# Editing a nanobody against TsaE, residue by residue

The target is TsaE, a tRNA threonylcarbamoyladenosine biosynthesis protein from Alphaproteobacteria.

Target sequence: MSKTVTVSDQTGTEALAARLAAIAKPGDVILMHGTLGMGKSAFCRAFIRAVADNPHEEVPSPTFTLVQIYELDRLPVWHFDLYRLSDPEEIHELDIEDAFADAVSLIEWPDRLEYLTPENRLDIHIEPGSTPDGRVFILEPSGDDWVTRIDQLAGEGV

Starting nanobody: QVKLEESGGGLVQAGGSLRLSCAASGRTISTFTMGWFRQTPGKERELVAAISSSGGITHYADSVKGRFTISRDNAKSTVYLQMNSLKPEDTAVYYCAAHDEDEDKEYWGPGTQVTVSS

The two are predicted to dock like this:
Amino acid sequence: MSKTVTVSDQTGTEALAARLAAIAKPGDVILMHGTLGMGKSAFCRAFIRAVADNPHEEVPSPTFTLVQIYELDRLPVWHFDLYRLSDPEEIHELDIEDAFADAVSLIEWPDRLEYLTPENRLDIHIEPGSTPDGRVFILEPSGDDWVTRIDQLAGEGV
Amino acid sequence: QVKLEESGGGLVQAGGSLRLSCAASGRTISTFTMGWFRQTPGKERELVAAISSSGGITHYADSVKGRFTISRDNAKSTVYLQMNSLKPEDTAVYYCAAHDEDEDKEYWGPGTQVTVSS
Repeated sequence: MSKTVTVSDQTGTEALAARLAAIAKPGDVILMHGTLGMGKSAFCRAFIRAVADNPHEEVPSPTFTLVQIYELDRLPVWHFDLYRLSDPEEIHELDIEDAFADAVSLIEWPDRLEYLTPENRLDIHIEPGSTPDGRVFILEPSGDDWVTRIDQLAGEGV
Repeated sequence: QVKLEESGGGLVQAGGSLRLSCAASGRTISTFTMGWFRQTPGKERELVAAISSSGGITHYADSVKGRFTISRDNAKSTVYLQMNSLKPEDTAVYYCAAHDEDEDKEYWGPGTQVTVSS
């Protein structure tokens, strides 16, 4: 079941990212959907900072490198931006199967994955909210474990 | 709009050094991720090095690690690539690139030729 979370500003986005970071486990794949400027990178930055327990963690965009790996003590995170992926075989050069096995994968522009899209995943869709800085996050779990975790997340007083 | 302009390319002997500069004009680049790419005829552009907006995080292609250093001076809106221990296989056109995360736009310079003679 999809769950909708509405936030009024960036603080709300950061809080949502932190709550998802708290329930994340190795092997999780989180796909970030949204048009340009919707806050995909800001969500990913807040997520990584929450896992690092460091609000000053530098999180550069992986737009040129396609992937940035964070070897964080609590939970490794691999941050992908697939916008520039020009050859589908490049996916294998990113070691994405290693990320899927051992880390949390945050993936921007995930349509580039096509047939490599994992069946067990969380799709997050970001849309404009009712205020200029507001956003609507649609959390779409796939797989029983994700469905359970997202149901529990919504039940804890979001 | 941002305009990028590379300089510092040329002919150099193997083992030598060059320093490329990329000057940006139009808007400040202090919030942009910057990079250097290179291209040889018949091949796609490849990333050489990238640097975060603060300069705190850098990335290098395996083929240039230990030999090339990317840096930036945000006050001068300039990005540099120091290339040491050059090899003939480093011969390429080098392009400066900028990514504006706020507008999700890319900007590219026209490129500068680097030729390393054996």

All structures and changes in binding described here are computed, not measured in the lab. Numbering is sequential along each chain, and residues belong to the nanobody unless marked as the target's.

The site consists mostly of loops. Target F64 lies against T33 of CDR1, framework residues F37 and L47, and A97 and H99 of CDR3. CDR2 gathers around target E58 and P60, while the acidic residues of CDR3 reach target L36, S61 and R84. Each mutant is made from the best design so far, the incumbent, and compared with it.

## CDR2 and target E58

The first edit, G56R, replaces a glycine that only grazes target E58. It is predicted to be beneficial, and the mutant becomes the incumbent. The arginine also makes little contact, so direct interactions do not explain the gain, though its positive charge may attract the glutamate from a distance.

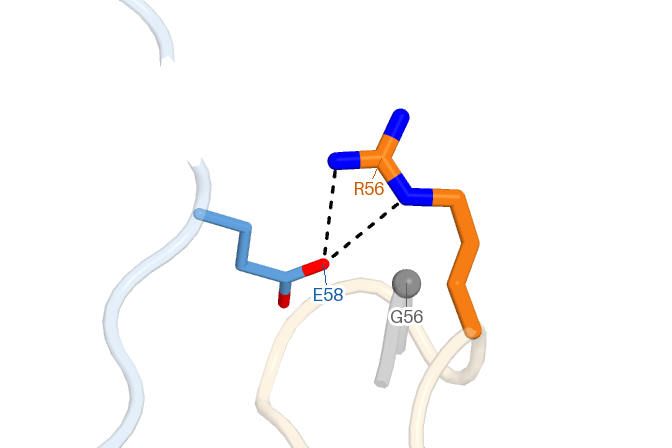
G56R beside target E58, with the old side chain in gray, the new one in orange and target residues in blue. Throughout, dashed lines are the polar contacts of just the one model drawn; the text counts only contacts that most of the models share.

I57S puts a small polar residue in place of an isoleucine that rests on target E58 and P60. Predicted binding is far weaker, and the edit is dropped. The complex cannot be modelled reliably, but serine probably lacks the nonpolar bulk to cover the proline ring.

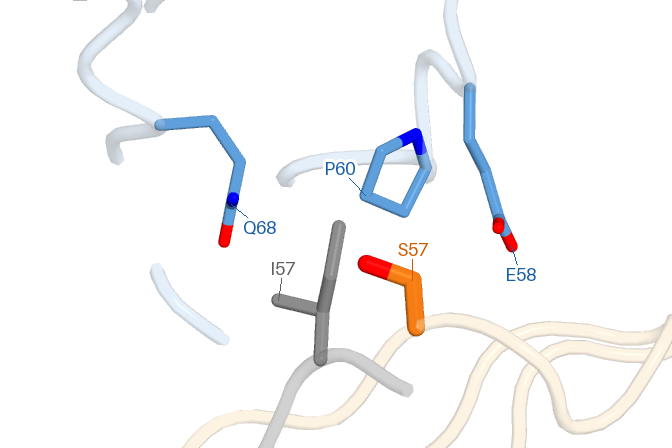
I57S with target E58, P60 and Q68.

S54G removes a serine that hydrogen-bonds to target E58. The mutant ranks worse, so S54 stays. Its placement on the target is uncertain; losing the hydroxyl and loosening the loop could both contribute.

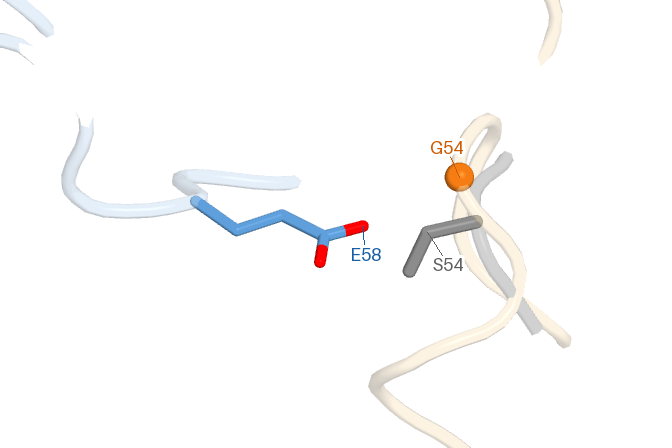
S54G with target E58.

S52 also hydrogen-bonds to target E58, and it lies against target P60. With S52K, computed binding goes down sharply. No dependable structure emerges. Although lysine complements the glutamate's charge, it may be too long for the space that serine fills.

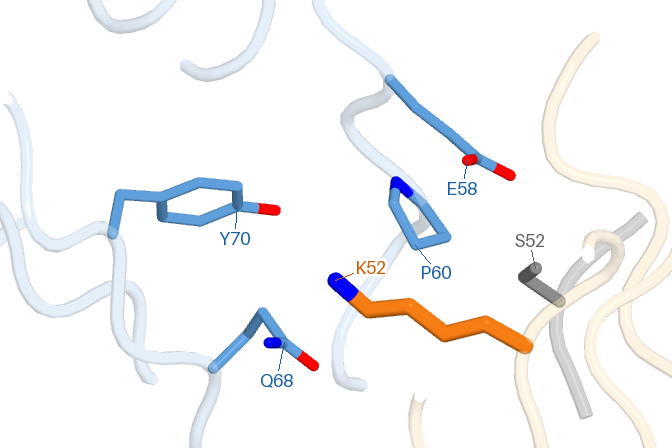
S52K with target E58, P60, Q68 and Y70.

R56T exchanges the incumbent's arginine, at the fringe of target E58, for threonine. The edit is predicted to be deleterious. T56 gains a hydrogen bond to that glutamate, but over in CDR3, E101 loses a salt bridge with target R45. A new local bond need not improve the interface as a whole.

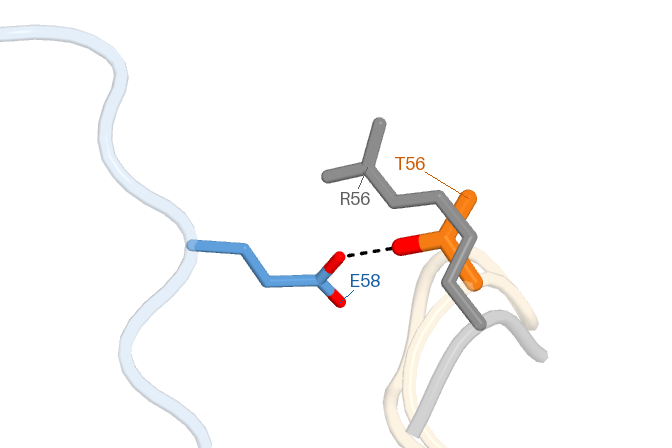
R56T with target E58.

R56S puts serine in place of the same arginine, with its marginal contact to target E58. Predicted binding is weaker, and R56 is retained. The new contacts are uncertain, but arginine now outranks glycine, threonine and serine, which fits a benefit from its charge.

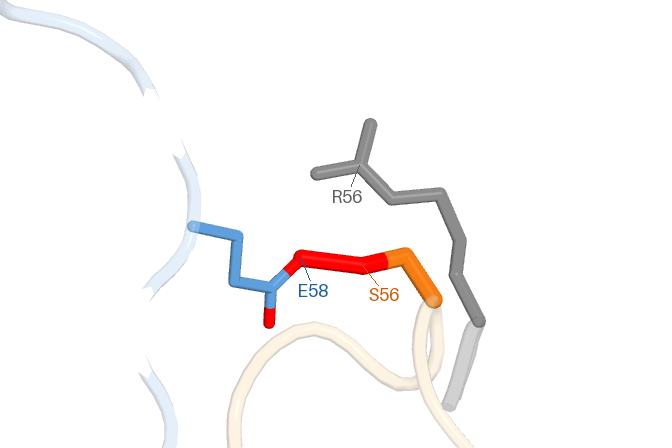
R56S with target E58.

## CDR3 and the surroundings of target F64

T33V/H99R changes two residues that touch target F64; in the incumbent, H99 also contacts target T63 and hydrogen-bonds to target S61. The pair ranks far worse and is discarded. There is no trustworthy model to inspect. A charge beside the phenyl ring may be costly, as may the loss of the threonine hydroxyl, but the effects cannot be separated.

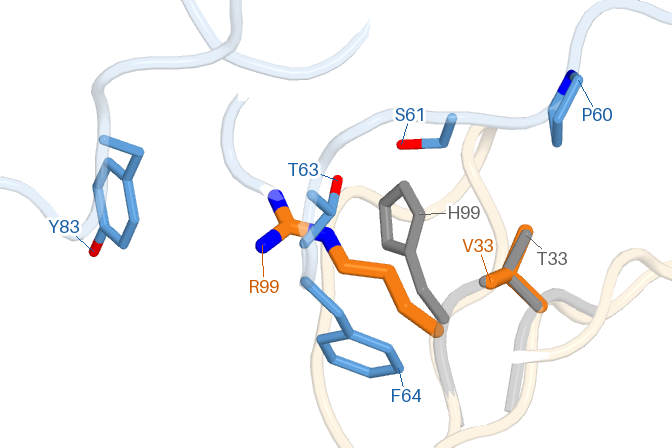
T33V/H99R with target P60, S61, T63, F64 and Y83.

D104E lengthens an acidic side chain that leans on target L36. Computed binding goes up, and the edit joins G56R in the incumbent. E104 keeps the leucine contact and adds a hydrogen bond to the backbone of target G37. The extra methylene probably brings the carboxylate within reach of that amide.

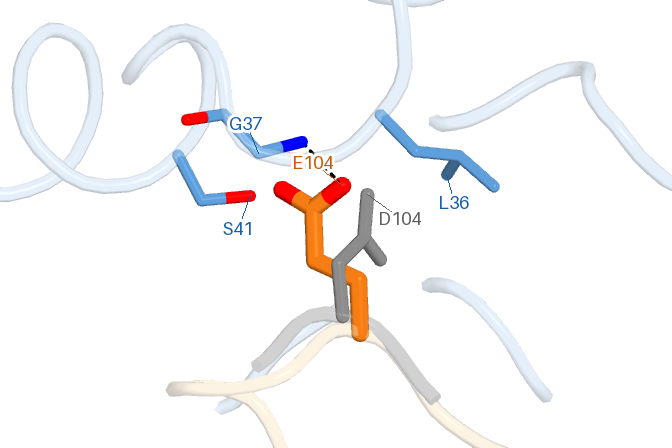
D104E with target L36, G37 and S41.

H99Y offers a larger aromatic ring where histidine meets target T63 and F64. Predicted binding is stronger, making this mutant the incumbent. Tyrosine preserves both contacts and extends to target S61, suggesting that it covers this loop more fully.

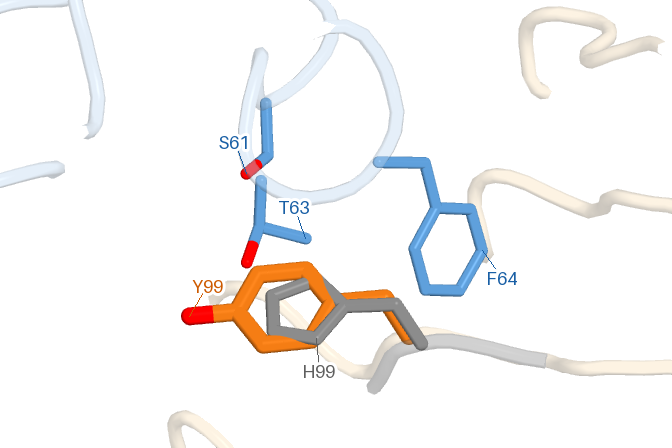
H99Y with target S61, T63 and F64.

Y99P replaces the ring spanning target S61, T63 and F64 with proline. This is predicted to be strongly deleterious. Of those partners, P99 keeps only the phenylalanine. T33 and E101 gain hydrogen bonds to target S61, but T33 slips off target F64 and I57 off target E58. Proline likely covers too little surface and may also distort CDR3.

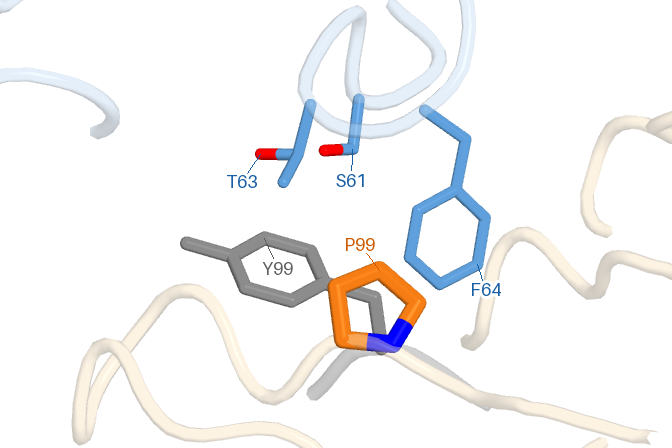
Y99P with target S61, T63 and F64.

S53R/Y99R alters a CDR2 serine that just brushes target E58, along with the tyrosine lying across target S61, T63 and F64. Computed binding falls steeply, and neither edit is kept. R53 bonds to target E58 through its backbone, while R99 loses touch with target S61. E101 trades its salt bridge with target R45 for contacts with target P60 and S61. Both mutants containing R99 fare poorly, which casts suspicion on it, though neither tests it alone.

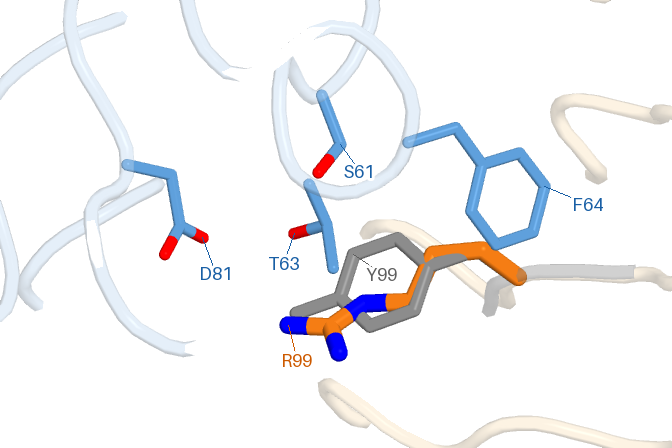
Y99R with target S61, T63, F64 and D81.

G35I adds a branched side chain in CDR1, where glycine scarcely reaches target F64. The mutant ranks far worse, so G35 remains. I35 and E106 now press against the phenylalanine, but T33 and A97 lose it. The isoleucine seems to take up room that the ring needs in order to settle among its original partners.

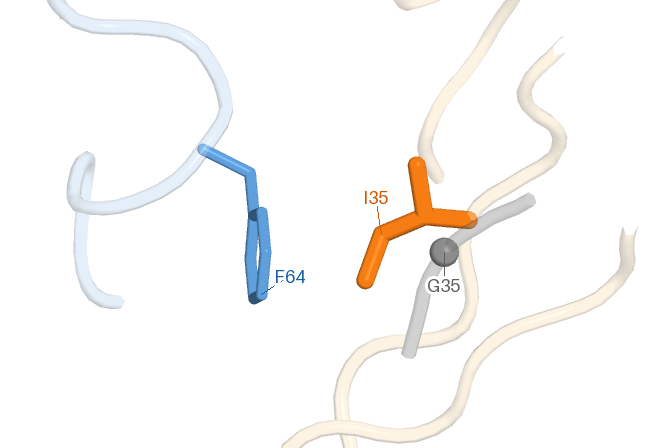
G35I with target F64.

## The flanks at target E58 and R84

I57A/E106A trims both the isoleucine on target E58 and P60 and a CDR3 glutamate that forms a salt bridge with target R84. Predicted binding is much weaker, and the incumbent stands. The modelled arrangement is too uncertain to interpret. The earlier I57S result suggests that shortening I57 could be enough, leaving the effect of E106A unknown.

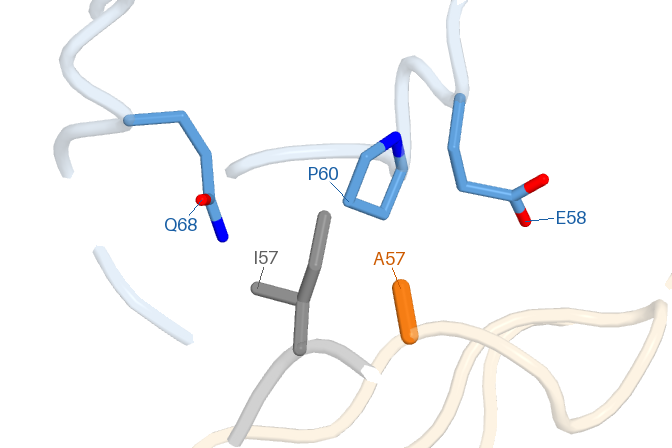
I57A with target E58, P60 and Q68.

S53G/E106R removes the serine at the edge of target E58 and reverses the charge of the glutamate paired with target R84. The combination ranks better, and both edits enter the incumbent. G53 makes a backbone hydrogen bond to target E58. R106 forms a salt bridge with target D81, hydrogen-bonds to target T63 and lies against target Y83.

Further hydrogen bonds link Y99 to target S41, T33 to the backbone of target S61, and E104 to the backbone of target K40. Arginine plausibly exchanges one ion pair for a richer network, while glycine may let CDR2 adjust, but neither can be credited alone.

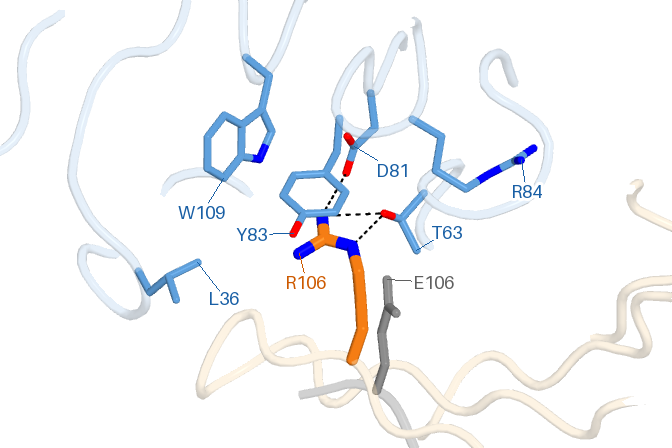
E106R with target L36, T63, D81, Y83, R84 and W109.

S52D introduces a carboxylate where serine hydrogen-bonds to target E58 and touches target P60. Computed binding goes down, and S52 is kept. D52 sits close to the like-charged glutamate, which loses its bonds to the backbones of G53 and S54; the bond from T33 to target S61 also disappears. Repulsion is a likely cause, and together with S52K this suggests a need for a small, neutral hydrogen-bond donor.

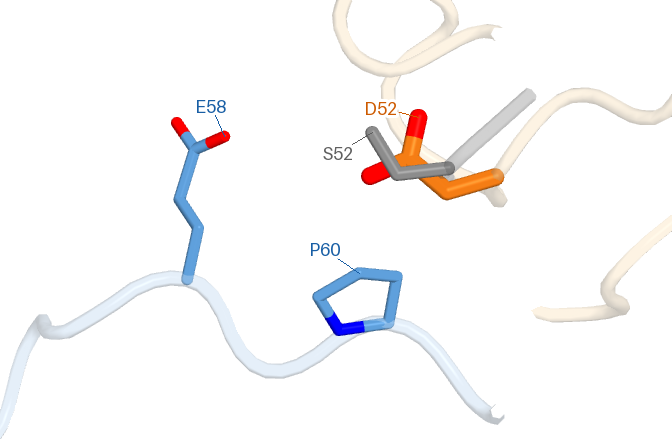
S52D with target E58 and P60.

Y99N substitutes a short amide for the tyrosine that bonds to target S41 and covers target S61, T63 and F64. It is predicted to be highly deleterious and is not carried forward. N99 retains only target T63 and F64, and T33 loses its bond to target S61. E101 leaves target S41 and R45 for target P60 and S61. As with proline, the smaller residue probably cannot span the surface that tyrosine does.

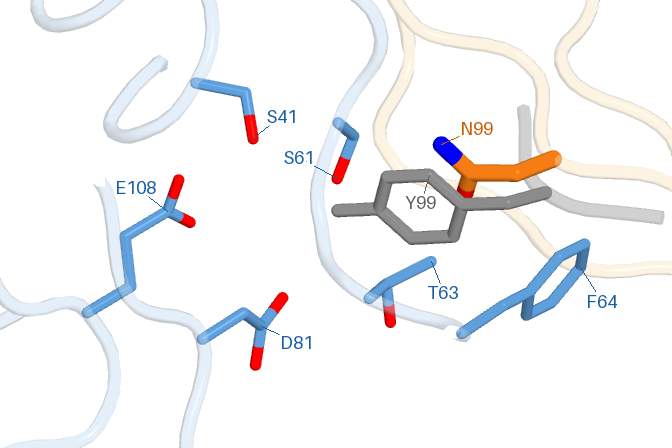
Y99N with target S41, S61, T63, F64, D81 and E108.

## The whole interface

The best design overall carries S53G/G56R/H99Y/D104E/E106R. It ranks far better than the starting nanobody, and its interface is predicted with confidence.

Final sequence: QVKLEESGGGLVQAGGSLRLSCAASGRTISTFTMGWFRQTPGKERELVAAISGSGRITHYADSVKGRFTISRDNAKSTVYLQMNSLKPEDTAVYYCAAYDEDEEKRYWGPGTQVTVSS

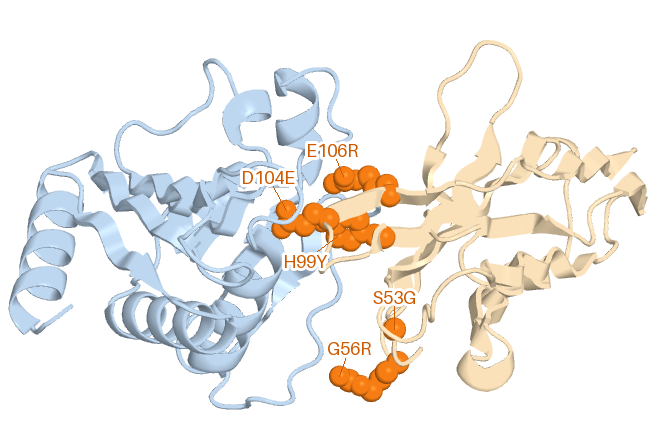
The final complex, with the target in pale blue, the nanobody in pale orange and side chains that differ from the start as orange spheres.

The predictions favor a pocket for target F64 lined by T33, F37, L47, A97 and Y99, with glycine at 35 leaving room. At 99, tyrosine is the best residue tried, offering a broad ring and a hydrogen bond to target S41.

Around target E58 and P60, they favor serines at 52 and 54, a bulky nonpolar residue at 57 and arginine at 56. In CDR3, E101 pairs with target R45, and glutamate at 104 reaches the backbone of target G37, K40 and S41 and pairs with the lysine, despite lying near target E108. Arginine at 106, favored together with glycine at 53, engages target T63, D81 and Y83.

The changes to avoid, by these predictions, are a charge of either sign at 52, bulk at 35, a shorter side chain at 54, 56 or 57, and loss of the aromatic ring at 99.